Interviewer: The target is the bacterial acyl-coenzyme A thioesterase PaaI: MKDPFMAHLGFAVLHLAPGEAVVAGEVGEAHLNLHGTAHGGFLYALADSAFALASNSRGPAVALSCRMDYFRPLALGARVEARAKEVNLSRRTATYEVEVVAEGKKVALFIGTVFRLGGEAA

The starting design is a 72-residue minibinder: SESYKKLIERLSKNPGVQMLAKVNIEQAEGMSKKQQERNLADVVAYLRKNGSPKFTKDFAKIYEAYLKEEAQ

How does it sit?

Designer: Its second and third helices cover a target strand running from Ala12 to Leu16. The second also reaches the target's N-terminus, while the third forms salt bridges with the target's Glu26 and Arg79. All structures and outcomes here are computed predictions, not measurements.

Interviewer: What does glutamate in place of the binder's Gly16 do?

Designer: This second-helix glycine has no steady target contact. The variant ranks about the same, and glutamate finds no partner either. The starting design remains our template, the best so far.

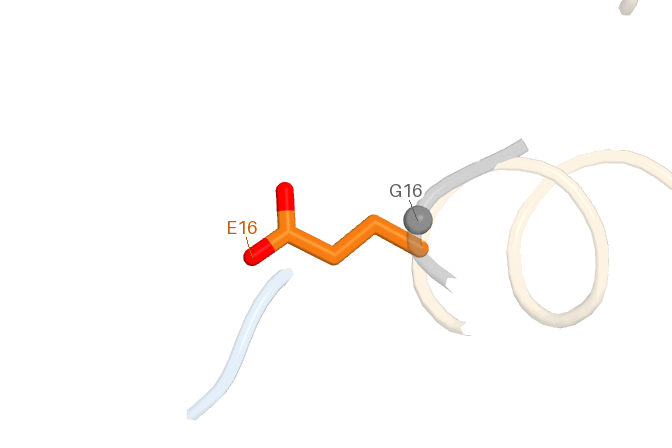
Glutamate in place of Gly16, with old in gray and new in orange; target residues, blue in close-ups, are too distant to appear. Dashes in these pictures mark polar contacts in a single prediction; some don't hold up in repeat predictions, and the text doesn't count them.

Interviewer: And arginine in place of the binder's Glu26?

Designer: The glutamate lies against target Met1 and Lys2, hydrogen-bonding to Met1's backbone. Predicted affinity is essentially unchanged. Arginine keeps only Lys2, but new contacts elsewhere, with target Gly10 and Val13, may compensate.

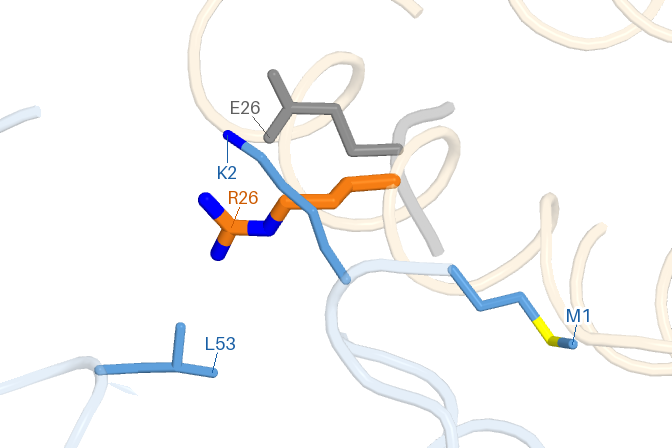
Arginine in place of binder Glu26, with target Met1, Lys2 and Leu53.

Interviewer: What about arginine in place of Tyr46?

Designer: From the third helix, tyrosine covers target Leu14, His15 and Val22. The variant ranks far worse, with no reliable placement on the target. A flexible, charged chain is probably a poor substitute for a ring on this largely nonpolar patch.

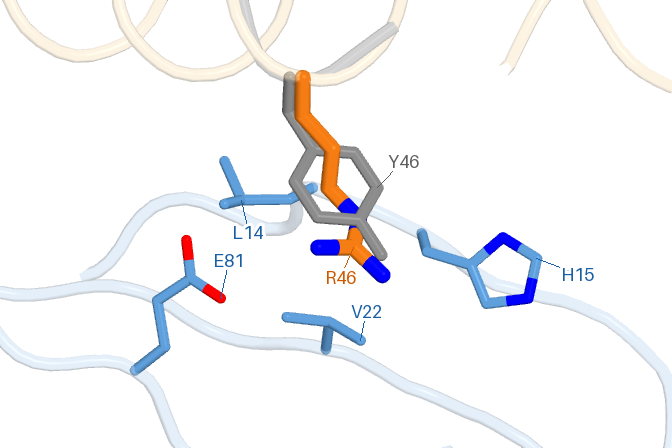
Arginine in place of Tyr46, with target Leu14, His15 and Val22.

Interviewer: Proline in place of Met19?

Designer: Methionine rests on target Leu16. This is a large predicted loss, despite added contacts elsewhere. Proline makes no lasting contact and, lacking a backbone amide hydrogen, may distort the second helix.

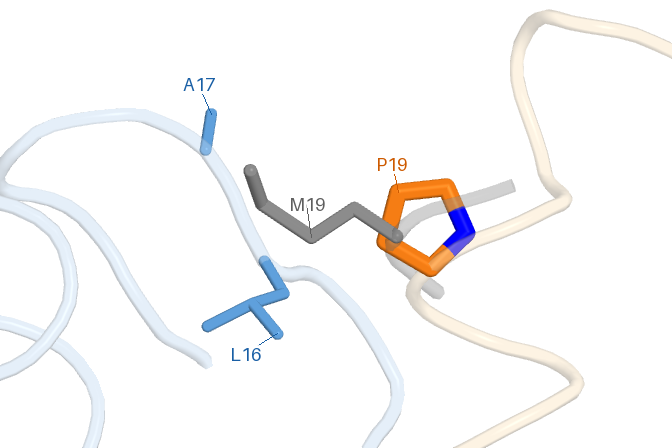
Proline in place of Met19, with target Leu16 and Ala17.

Interviewer: How about glutamate in place of Gly16 together with arginine in place of Glu64?

Designer: Neither original residue steadily touches the target. Predicted affinity increases, and this becomes the template. The new residues stay off the interface too, but binder Asn24 now packs against target Val13, and binder Met31 and Gln35 engage target Gly10. Glu16 alone was neutral, suggesting an indirect effect of Arg64, in the fourth helix, or of the pair.

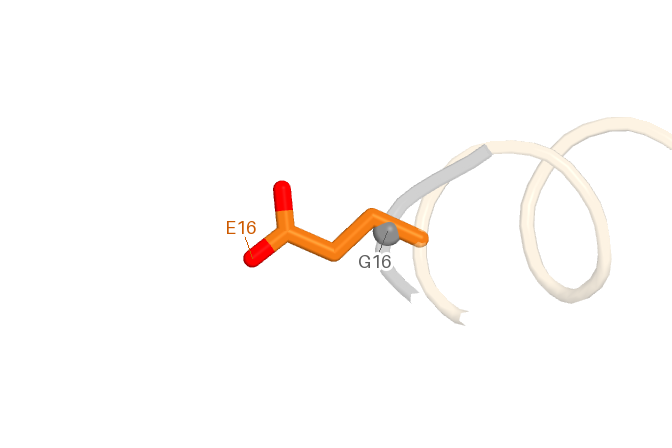
Glutamate in place of Gly16, with no target residue near enough to draw.

Interviewer: Glutamate in place of Lys22?

Designer: This second-helix lysine has no regular target partner. The ranking hardly moves, so the template stays. Glutamate has none either, which may be why the charge reversal is tolerated.

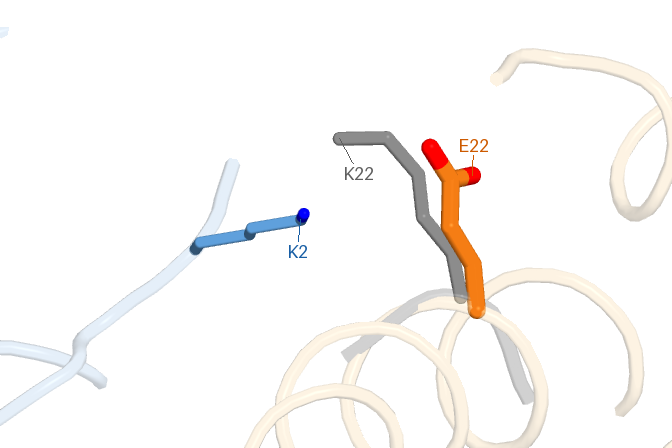
Glutamate in place of Lys22, with target Lys2.

Interviewer: What happens with phenylalanine in place of Leu20?

Designer: Leucine sits against target Val13 and His15. Predicted affinity decreases sharply. The ring touches everything from target Val13 to Leu16, but binder Asn24 and Met31 lose their packing on target Val13 and Gly10. Its bulk may push neighbours out of position.

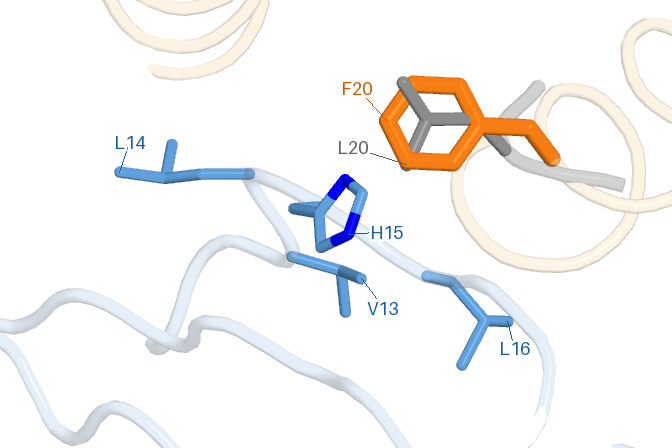
Phenylalanine in place of Leu20, with target Val13 through Leu16.

Interviewer: Aspartate in place of Asn24?

Designer: Asparagine touches target Val13 and hydrogen-bonds to its backbone. The variant ranks far lower and has no convincing bound arrangement. Aspartate is similar in shape, but its charged side chain cannot donate a hydrogen bond, which that backbone probably requires.

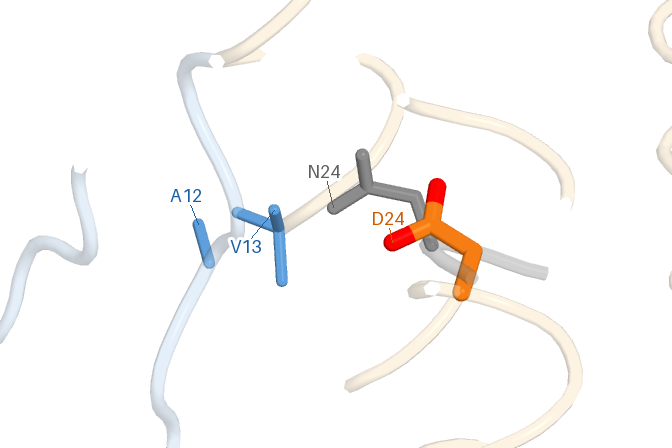
Aspartate in place of Asn24, overlaid on the template's pose, with target Ala12 and Val13.

Interviewer: Alanine in place of Leu20, plus glutamate in place of Asp42?

Designer: Leucine meets target Val13 and His15, while aspartate pairs with target Arg79. These changes are expected to reduce affinity greatly. Glutamate keeps the salt bridge, but alanine loses contact, and binder Val23 and Val43 release target Leu16 and Leu14. Lost nonpolar packing seems the likelier cause, though neither change is isolated.

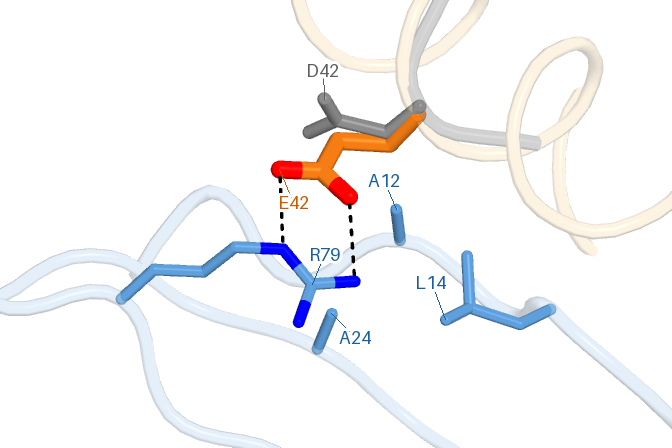
Glutamate in place of Asp42, with target Ala12, Leu14 and Arg79.

Interviewer: Lysine in place of Asn24, with isoleucine in place of Tyr46?

Designer: The originals hold target Val13 and the patch around Leu14, respectively. The predicted loss is large, and the binder's position becomes uncertain. Losing the backbone hydrogen bond, the ring's broad surface or both could explain it.

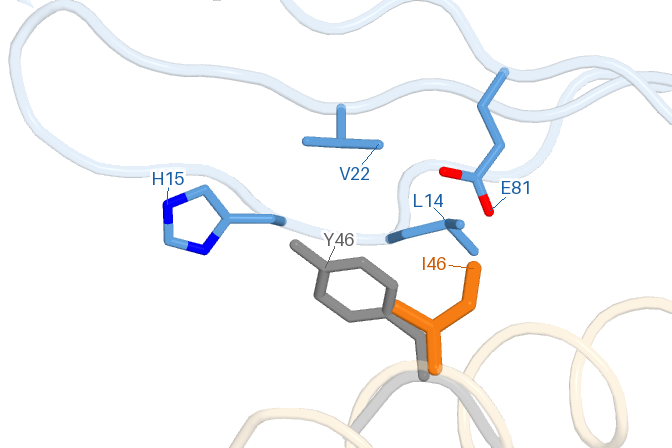
Isoleucine in place of Tyr46, overlaid on the template's pose, with target Leu14, His15 and Val22.

Interviewer: And glutamate in place of Asp58?

Designer: That aspartate is in the fourth helix, off the interface. The variant ranks higher and becomes the template. Glutamate makes no steady contact either, while binder Gln27 gains a hydrogen bond to target Asp3's backbone and binder Val23 leaves target Leu16. These contacts don't clearly explain the gain.

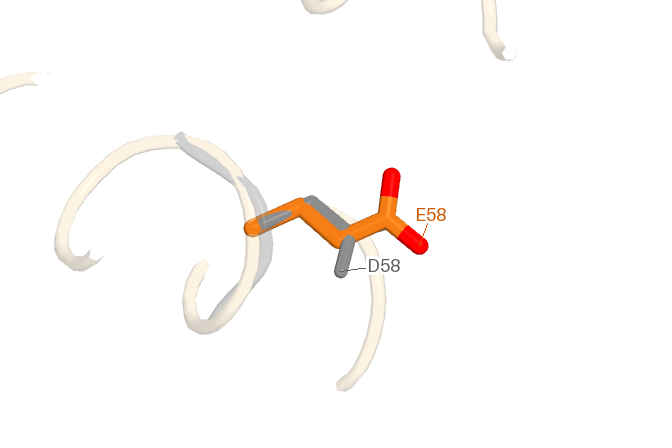
Glutamate in place of Asp58, with no target residue within drawing range.

Interviewer: Leucine in place of Gln27?

Designer: Glutamine makes that backbone bond and lies against target Asp3 and Met6. Predicted affinity holds level, so the template stands. Leucine contacts target Met6 and Ala7, while binder Asn39 loses its bond to target Gly10. Nonpolar packing may offset the lost hydrogen bonds.

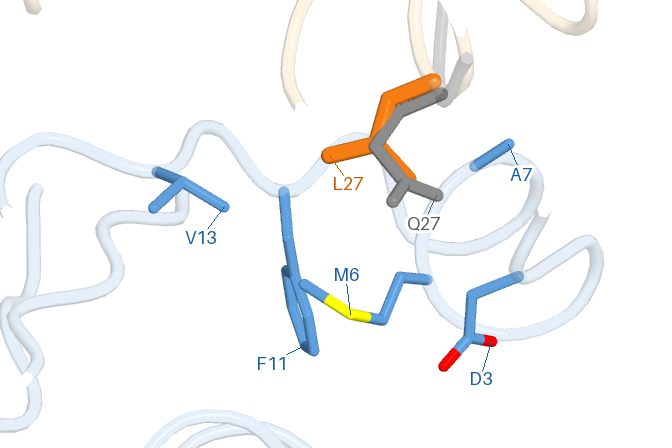
Leucine in place of Gln27, with target Asp3, Met6 and Ala7.

Interviewer: What about histidine in place of binder Glu26, isoleucine in place of Met31 and phenylalanine in place of Tyr46?

Designer: On the target, glutamate touches Met1 and Lys2, the loop methionine Ala7 and Gly10, and tyrosine Leu14 and His15. The variant ranks much worse, without a dependable pose. Phenylalanine removes only a hydroxyl, but with three contact sites altered together, no single change can be blamed.

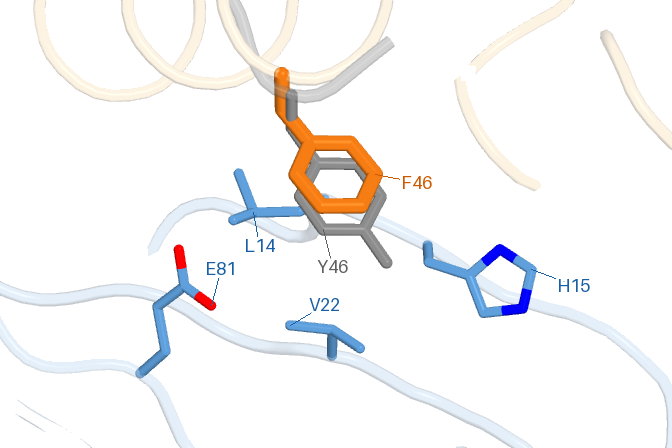
Phenylalanine in place of Tyr46, overlaid on the template's pose, with target Leu14, His15 and Glu81.

Interviewer: Histidine in place of Asn24, and tyrosine in place of Arg38?

Designer: Asparagine bonds to target Val13, and the third-helix arginine pairs with target Glu26, near the like-charged target Arg79. Predicted affinity decreases steeply, leaving no trustworthy contacts to read. Histidine may fit the backbone poorly, and tyrosine cannot keep the salt bridge.

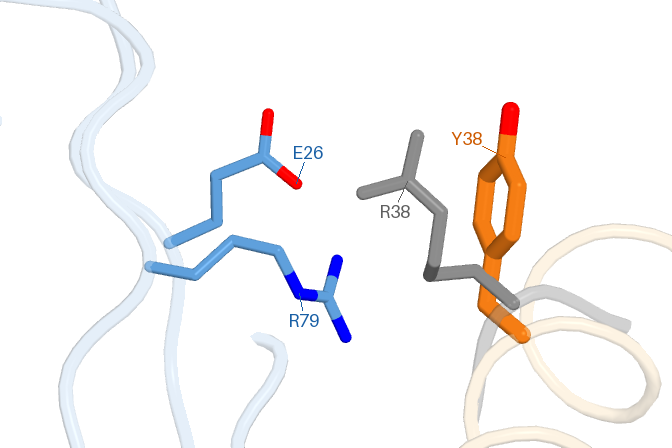
Tyrosine in place of Arg38, with target Glu26 and Arg79.

Interviewer: Serine in place of Met19, valine in place of Asn24 and glutamate in place of Asp42?

Designer: The originals engage target Leu16, Val13 and Arg79, respectively. This variant ranks far lower and cannot be placed with confidence. Serine offers little nonpolar surface and valine's side chain cannot hydrogen-bond, so both may contribute.

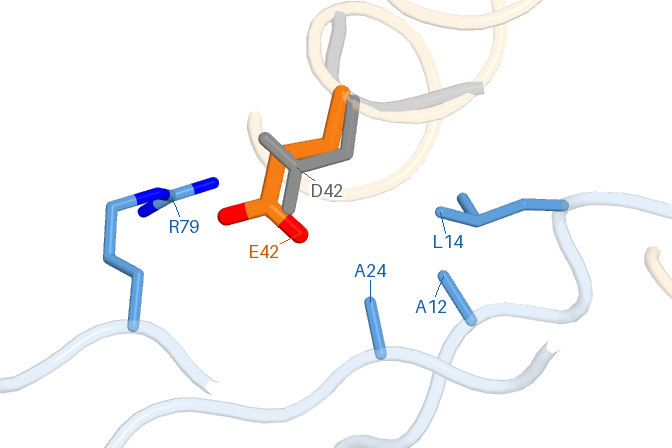
Glutamate in place of Asp42, overlaid on the template's pose, with target Leu14 and Arg79.

Interviewer: Leucine in place of Gln27, threonine in place of Asn39 and lysine in place of Gly51?

Designer: Glutamine contacts target Asp3 and Met6. Asparagine bonds to the target backbone at Gly10 and Phe11 and touches Ala12, while the loop glycine has no steady partner. The result is a predicted gain and a new template. On the target, leucine covers Asp3, Met6 and Ala7, threonine keeps only Ala12, and lysine grazes His15. Binder Gln35 lets go of target Gly10. Leucine alone was neutral, so the other changes or the combination presumably matter, though the contacts don't show why.

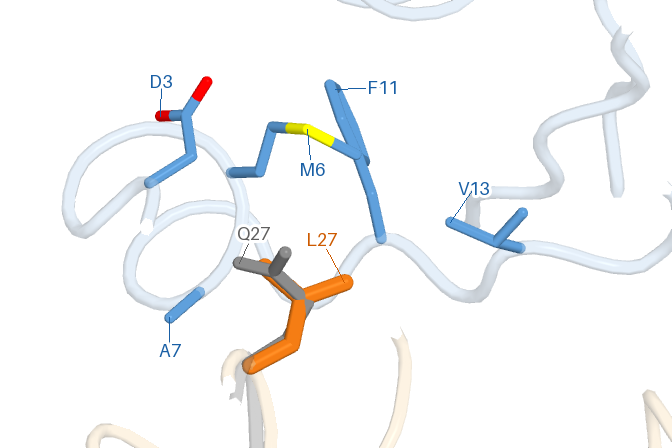
Leucine in place of Gln27, with target Asp3, Met6, Ala7 and Phe11.

Interviewer: Which design is best overall?

Designer: That one, which ranks far above the start and has a confidently predicted interface. It carries Glu16, Leu27, Thr39, Lys51, Glu58 and Arg64: SESYKKLIERLSKNPEVQMLAKVNIELAEGMSKKQQERTLADVVAYLRKNKSPKFTKEFAKIYRAYLKEEAQ

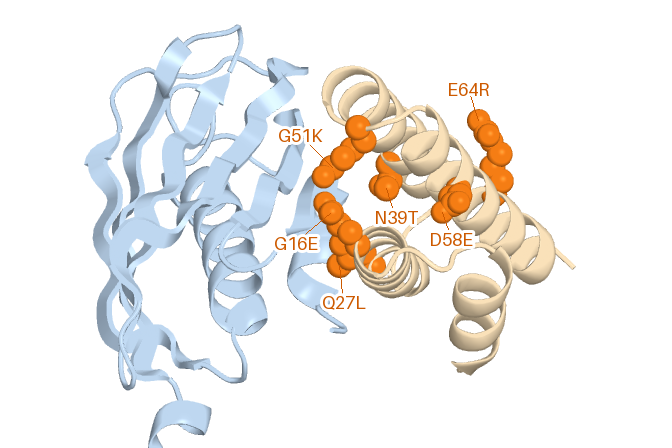
The final complex, with the target pale blue, the binder pale orange and side chains that differ from the start as orange spheres.

Interviewer: So what does this target want from a binder?

Designer: The predictions favor nonpolar cover for the target's Val13 to Leu16 stretch, supplied by binder Met19, Leu20, Val23, Val43 and the ring of Tyr46. They also favor asparagine at binder position 24, bonding to that strand's backbone. Around this core, binder Leu27 and Met31 meet at target Ala7, and binder Glu29, Arg38 and Asp42 pair with the opposite charges of target Lys2, Glu26 and Arg79.

The predicted gains all leave the core residues alone and include changes outside the interface. In the binder, the predictions argue against proline at 19, a bulky ring at 20, aspartate at 24 and arginine at 46. Other replacements at those positions also rank poorly, though they appear only alongside further changes.